Scientist: The target is ribose 5-phosphate isomerase from Clostridium, possibly just one domain of it: MYNSNKYENIISAICKVKGITKEELYKILKDKDCKYLMFLLLNKNKCLNIDFINRDFSINSKRIVNNNIRKAQEKLLINKEFREIYFGLQDELDKRCDI

The starting binder is a nanobody, numbered sequentially rather than by an antibody scheme: EVQLVESGGGLVQPGGSLRLSCTTSTSDYYILAQGWYRQAPGKQRELVASILLLDTTKYADSMKGRFTISRDNARNTVFLEMNNLTTEDTAVYYCNAQAADRGGDLYDYWGQGTQVTVSS

Structure prediction before any mutation:
Amino acid sequence: MYNSNKYENIISAICKVKGITKEELYKILKDKDCKYLMFLLLNKNKCLNIDFINRDFSINSKRIVNNNIRKAQEKLLINKEFREIYFGLQDELDKRCDI
Amino acid sequence: EVQLVESGGGLVQPGGSLRLSCTTSTSDYYILAQGWYRQAPGKQRELVASILLLDTTKYADSMKGRFTISRDNARNTVFLEMNNLTTEDTAVYYCNAQAADRGGDLYDYWGQGTQVTVSS
């Protein structure tokens, strides 16, 4: 069961770390690193829902989502800076996960 | 630390099947990938299969279709199901984990290995 507030908190955390607005995030998703971070964080936090992703980003293909997740996981294995950003975002989300 | 314990190896006839298990324990590390490698006598260790953080799988080309990697997160266990085995599959099979510390440095961890012997 997906919580829409948790989804929105993840989007906001990405925006804060990248120093961009939510509107800019929607436009930047054609740029791969932000998209990869989004899919990794949404899936890790059990918020990867195709309906929300289609609503916000016009991505309605599970094949496209799965391809991006695969590429994002591969980048985590080869790129230390990307790992540092991903773990920093997840740590920030964990700090906000109380009560 | 990351610790890996393999089981399930043994002697099997050609055409037979085996299921390998690898139980993982960890503290202070993020597991990004797990997999199976094998090493036959006199040969280099080679990838058999891997499974990534979100259950994406990869197989060496020669193993695809005969071997299946899967994971049970509740038991912290990764499996390799090996079917239609031949004598060329005889090797020591090693469980591997790629794990990152909080600083983002990535390390490989290995089990002790489990022997698979395919013989008449």

How does it sit on the target?

Colleague: The prediction cannot place it reliably, so there are no contacts to describe. Every structure and binding effect here is a computed estimate, and none is a measurement.

Scientist: Take the binder mutations T56S in CDR2 and G104S in CDR3, neither at a position with known contacts. What happens?

Colleague: Predicted affinity is essentially unchanged, and the start remains the baseline. The mutant's placement is also uncertain, so we learn little about either serine.

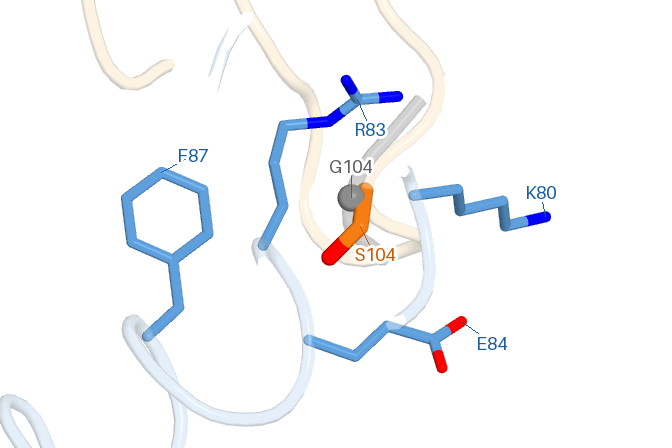
G104S near target K80, R83, E84 and F87, with the old side chain in gray, the new one in orange and target residues in blue. Each close-up shows one of several predicted models, with close polar atoms joined by dashes; a bond that most other predictions lack is treated as absent in the text.

Scientist: What about L54S in CDR2 with R102N in CDR3, again with no known partners?

Colleague: That mutant scores below the baseline. It gives up a hydrophobic side chain and a positive charge, but with its position still unresolved, contacts cannot explain the drop.

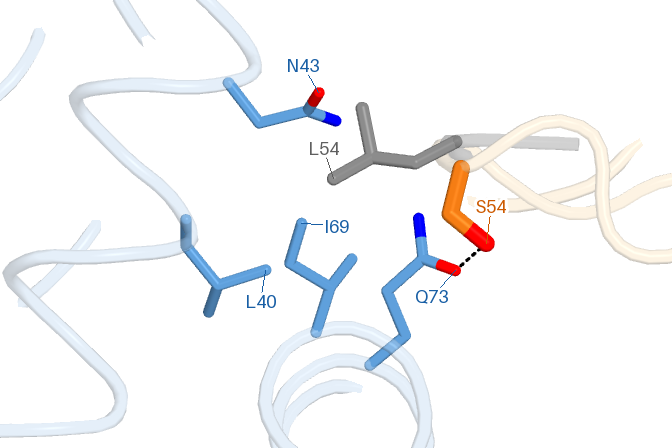
L54S with target L40, N43, I69 and Q73.

Scientist: And Y30R, replacing a CDR1 tyrosine that has no defined contacts?

Colleague: Predicted affinity rises sharply, and this becomes the baseline. The nanobody now settles against a helical surface of the target. Its R30 lies against target F87 and forms a salt bridge with target D91. Arginine offers a long stem for the ring and a positive tip for the carboxylate, which may help establish this orientation.

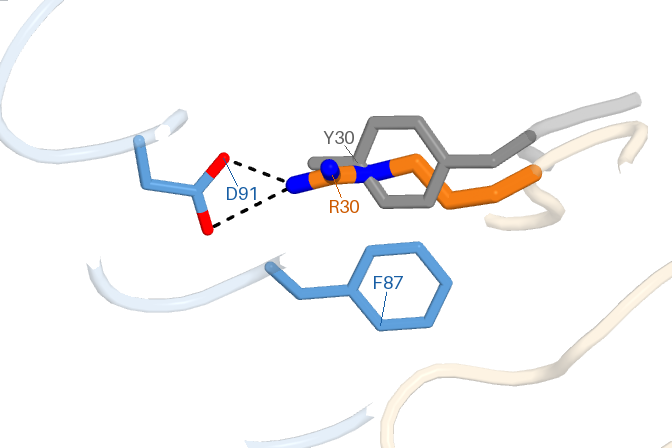
Y30R with target F87 and D91.

Scientist: In that baseline, binder L32 in CDR1 nestles among target L76, L77, R83 and F87, while binder D105 in CDR3 forms a salt bridge with target K80. How does L32F with D105N fare?

Colleague: It scores far below the baseline, and the binding arrangement becomes uncertain. Phenylalanine may crowd the leucine's space, and asparagine lacks the charge to pair with K80. Either or both could be responsible.

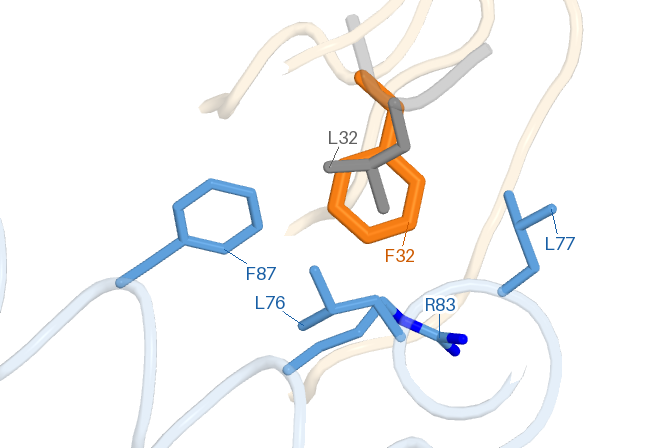
L32F with target L76, L77, R83 and F87.

Scientist: Suppose that same leucine changes alone, as L32D. Target R83 is among its neighbours.

Colleague: Predicted affinity falls steeply, and no dependable placement remains. Despite the arginine, the patch is mostly hydrophobic, so burying a carboxylate there is probably costly.

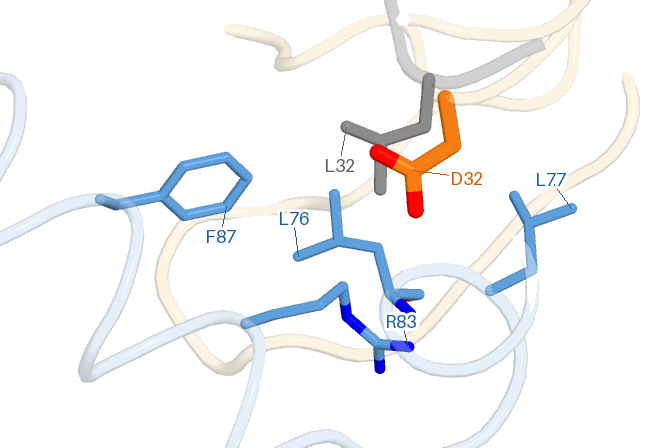
L32D laid onto the earlier design's pose, with target L76, L77, R83 and F87.

Scientist: Binder Q98, in CDR3, rests against target L77. What does Q98F do?

Colleague: Predicted affinity is much lower, with no clear docking position. A hydrophobic ring might seem a good partner for leucine, but this spot may need a slimmer, more flexible side chain.

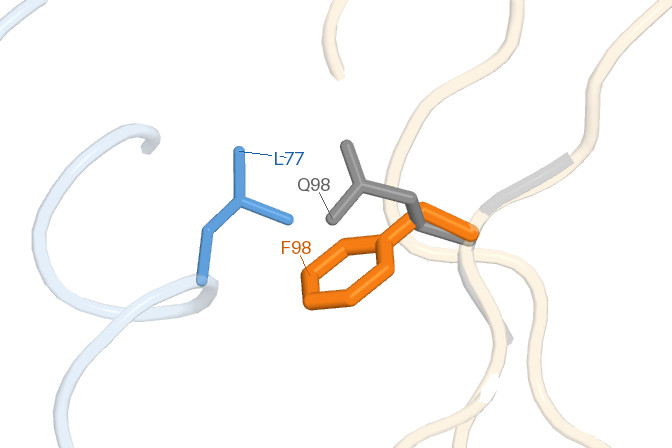
Q98F laid onto the earlier design's pose, with target L77.

Scientist: Binder L54 touches target L40, N43, K44, I69 and Q73, and its backbone hydrogen-bonds to Q73. What about L54N?

Colleague: The mutant scores far below the baseline and cannot be placed reliably. Asparagine is close to leucine in size, but its polar amide is probably a poor match for L40 and I69.

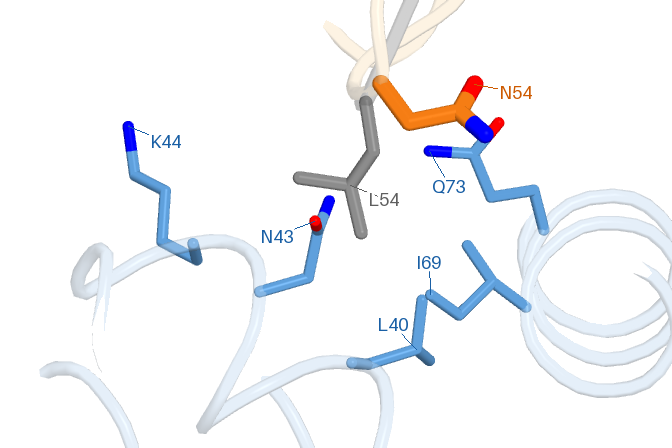
L54N with target L40, N43, K44, I69 and Q73.

Scientist: Now combine R30K with L32F. The arginine meets target F87 and D91, and the leucine sits in the patch around target L76 and L77.

Colleague: Predicted affinity falls a long way, and the orientation is no longer defined. Lysine keeps the charge, though with less reach. Both mutants containing L32F do badly, which casts suspicion on the ring, but neither isolates it.

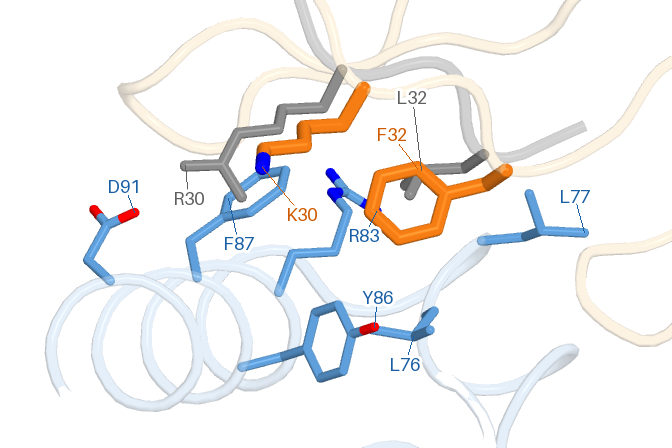
L32F and R30K with target L76, L77, R83, Y86, F87 and D91.

Scientist: Binder T56 leans on target R70 and hydrogen-bonds to target Q73. How does T56A compare?

Colleague: It scores below the baseline. Alanine only grazes those residues and the hydrogen bond is gone, suggesting that threonine's hydroxyl, its bulk or both are useful.

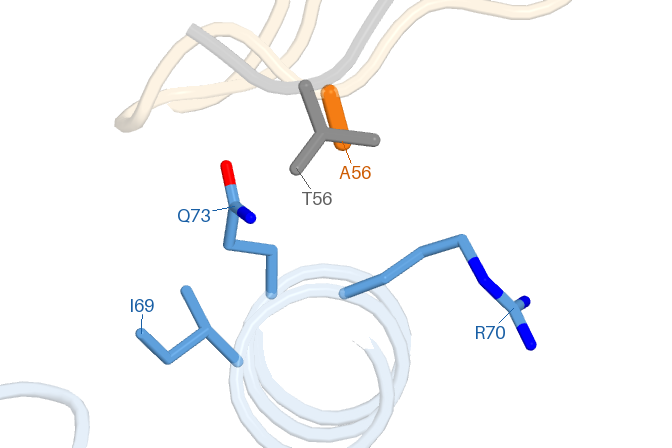
T56A with target I69, R70 and Q73.

Scientist: And T56V, offering R70 and Q73 a side chain of threonine's shape?

Colleague: Predicted affinity is far lower, and the placement turns uncertain. Shape alone seems insufficient. Valine puts a methyl where the hydroxyl was, which may be more disruptive beside Q73 than the gap alanine leaves.

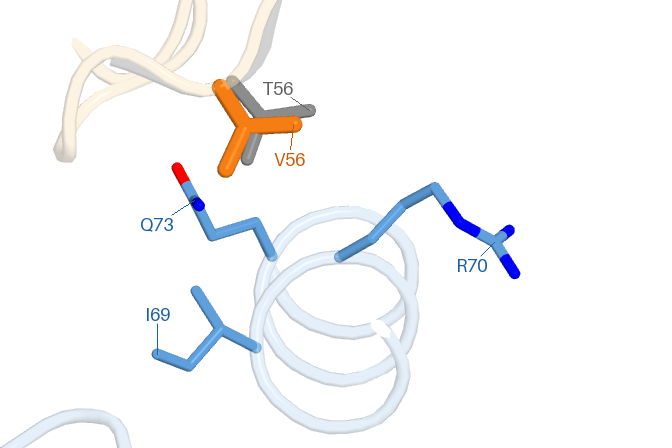
T56V with target I69, R70 and Q73.

Scientist: Consider Q98K with G104A. The glutamine contacts target L77, and the glycine's backbone hydrogen-bonds to target R83.

Colleague: Predicted affinity is higher, and both mutations enter the baseline. Binder K98 still meets L77, as suits a slender, flexible chain. Binder A104 keeps the backbone bond and adds contact with target E84 and F87. Its methyl may fill a small gap, although the two mutations' contributions cannot be separated.

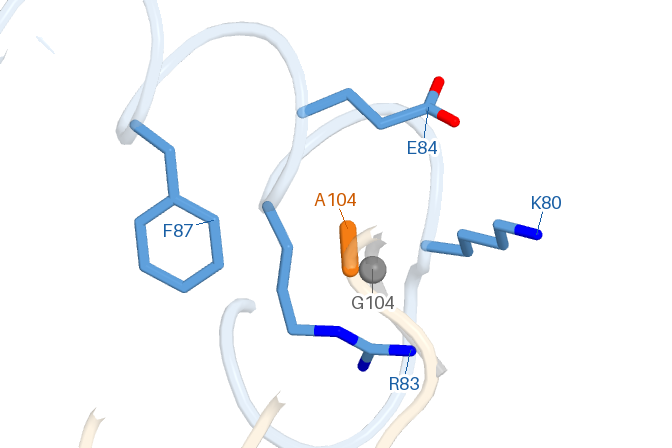
G104A with target K80, R83, E84 and F87.

Scientist: Binder L106, in CDR3, also lies against target L77. What comes of L106F?

Colleague: Predicted affinity falls. The phenylalanine keeps L77 and reaches target R83 as well, so the contacts do not explain the loss. Touching more of the target need not mean a better fit.

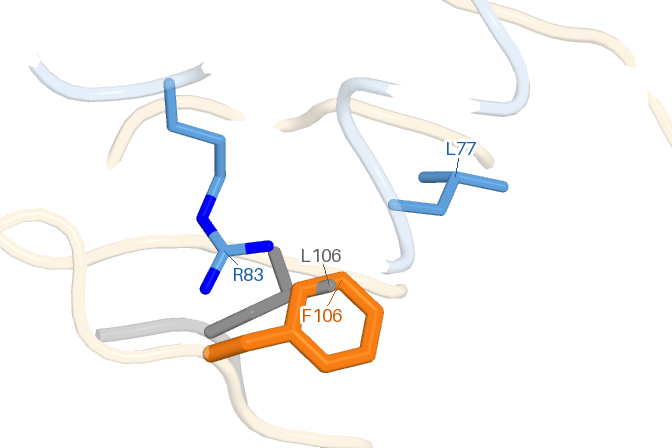
L106F with target L77 and R83.

Scientist: In CDR2, binder L52 touches target Q73, while binder L53 rests on target Y86 and hydrogen-bonds to Q73 through its backbone. What about L52I with L53F?

Colleague: The pair scores below the baseline. I52 adds target L77, and F53 spreads across target L40, Q73, L76 and Y86. However, the backbone bond at 53 disappears and binder K98 loses touch with L77. Those losses may outweigh the gains.

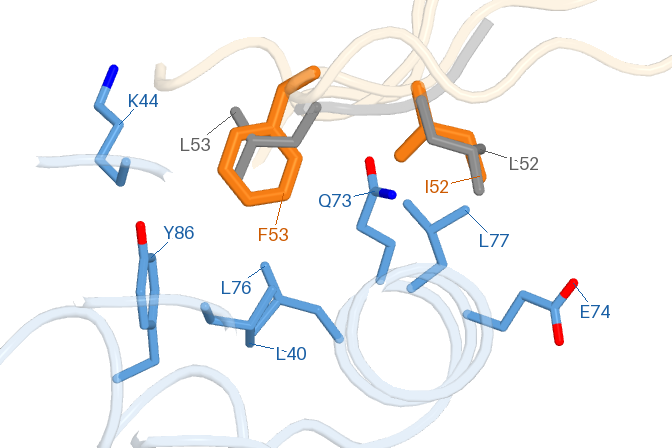
L53F and L52I with target L40, K44, Q73, E74, L76, L77 and Y86.

Scientist: Take R30I with L53H, changing the binder's partner for F87 and D91 along with the leucine beside Y86 and Q73.

Colleague: Predicted affinity is about level, so the baseline stays. I30 keeps contact with F87 but has no salt bridge. H53 retains the backbone bond to Q73 and both touches and hydrogen-bonds to Y86. A gain might be offsetting a loss, or the salt bridge may matter less by now. Either way, the predicted interface can hold without it.

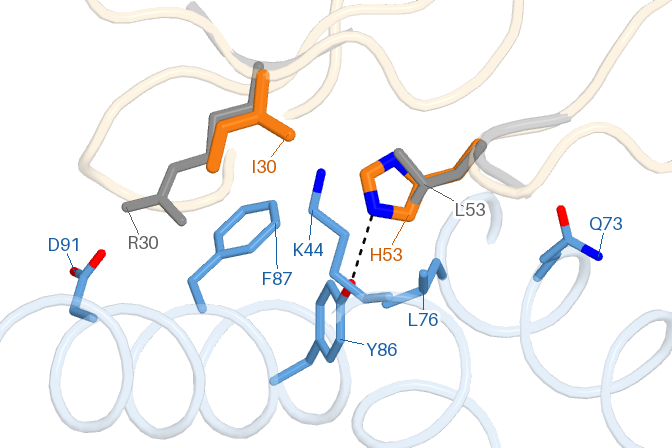
L53H and R30I with target K44, Q73, L76, Y86, F87 and D91.

Scientist: How about L54I with L106Y? The first leucine occupies the patch around target L40 and I69, and the second meets target L77.

Colleague: That mutant scores far below the baseline, with no trustworthy orientation. Isoleucine branches closer to the backbone and may fit poorly, while tyrosine brings a ring where phenylalanine already lowers predicted affinity. The blame cannot be divided.

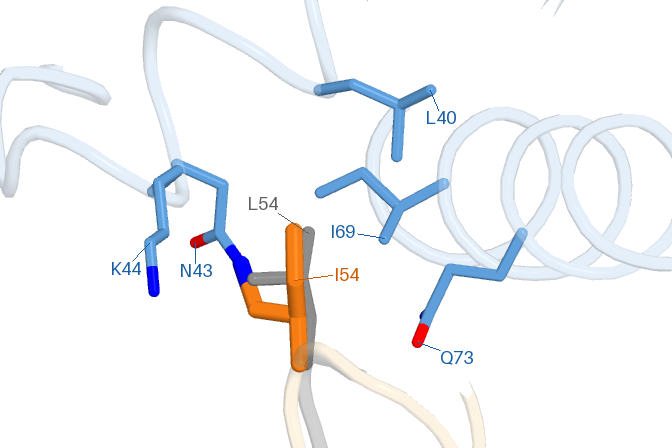
L54I with target L40, N43, K44, I69 and Q73.

Scientist: Binder G103, in CDR3, only brushes target K80 and E84. What does G103L do?

Colleague: Predicted affinity holds steady, and the baseline keeps its glycine. Leucine makes the same marginal contact, so its side chain probably points away from the interface.

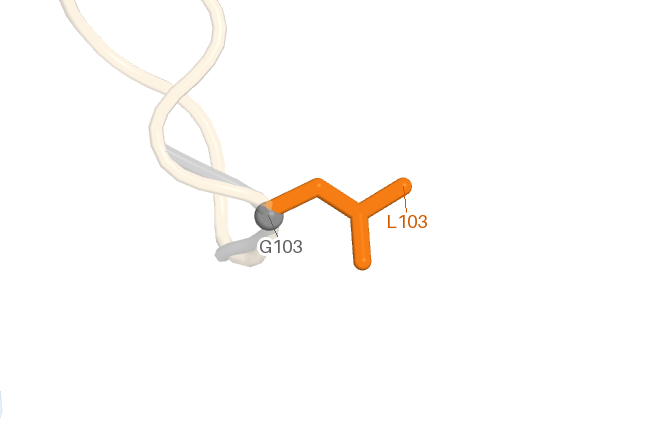
G103L, with no target residue close enough to be drawn.

Scientist: Then what about L53F with G103Y? The leucine has its Y86 contact and backbone bond to Q73, and the glycine skims K80 and E84.

Colleague: Predicted affinity rises, making this the baseline. F53 contacts target L40, Q73, L76 and Y86, this time with the backbone bond intact. Y103 stays at the fringe. The ring's wider contact is a plausible reason, and L52I may have spoiled it earlier, but an indirect effect of Y103 cannot be excluded.

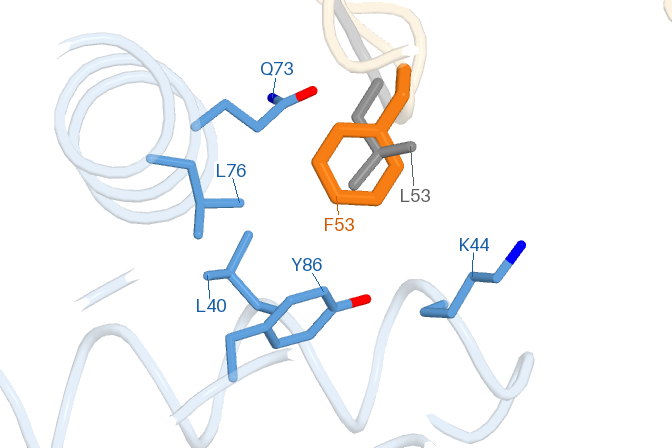
L53F with target L40, K44, Q73, L76 and Y86.

Scientist: Consider L32P with A104S. Binder L32 sits among target L76, L77, R83 and F87. Binder A104 touches R83, E84 and F87, with a backbone bond to R83.

Colleague: Predicted affinity is much lower. P32 makes only faint contact with L77, and S104 loses F87 while keeping its other interactions. Elsewhere, binder L106 gains R83, but F53 loses its bond to Q73 and K98 separates from L77. Proline may both vacate the hydrophobic patch and distort CDR1, though the serine could contribute too.

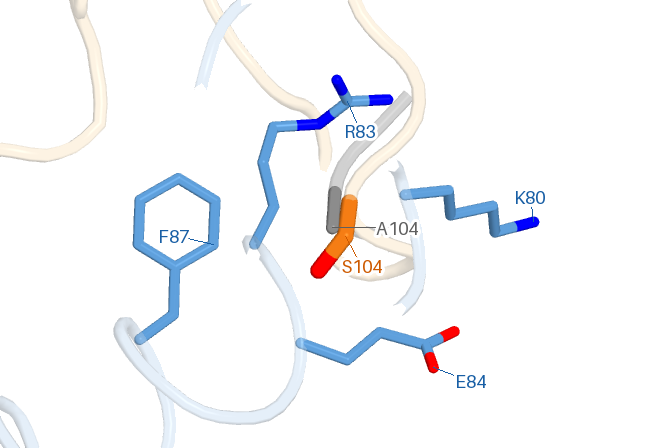
A104S with target K80, R83, E84 and F87.

Scientist: Which design is best overall?

Colleague: The one carrying Y30R, L53F, Q98K, G103Y and G104A. Its predicted affinity is far higher than the start's, and its modelled interface is well defined.

Its sequence is: EVQLVESGGGLVQPGGSLRLSCTTSTSDYRILAQGWYRQAPGKQRELVASILFLDTTKYADSMKGRFTISRDNARNTVFLEMNNLTTEDTAVYYCNAKAADRYADLYDYWGQGTQVTVSS

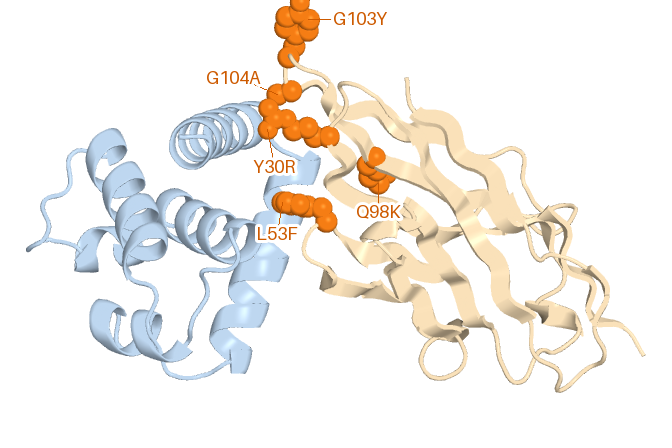
The whole final complex, with the target in pale blue, the binder in pale orange and side chains that differ from the start as orange spheres.

Scientist: So what does this target want from a binder?

Colleague: The predictions favor closely fitted hydrophobic contacts on its helices, supported by polar bonds. Leucine suits binder position 32, against target L76, L77, R83 and F87, and position 54, against target L40 and I69. Beside it, phenylalanine at 53 covers target L76 and Y86, apparently best with leucine kept at 52. Target Q73 hydrogen-bonds to the backbone at 53 and 54 and to binder T56, whose hydroxyl seems worth keeping.

Binder A33, L106 and a flexible K98 gather around target L77, while the small A100 and A104 meet target F87. Binder R30 pairs with target D91, though that charge may be replaceable, and binder D105 pairs with target K80. Position 103 appears to tolerate bulk.

The predictions argue against a negative charge at 32, polar side chains at 54, losing the hydroxyl at 56, and aromatic rings at 98 or 106. Phenylalanine or proline at 32 and isoleucine at 54 also look risky, although each appears only alongside another mutation.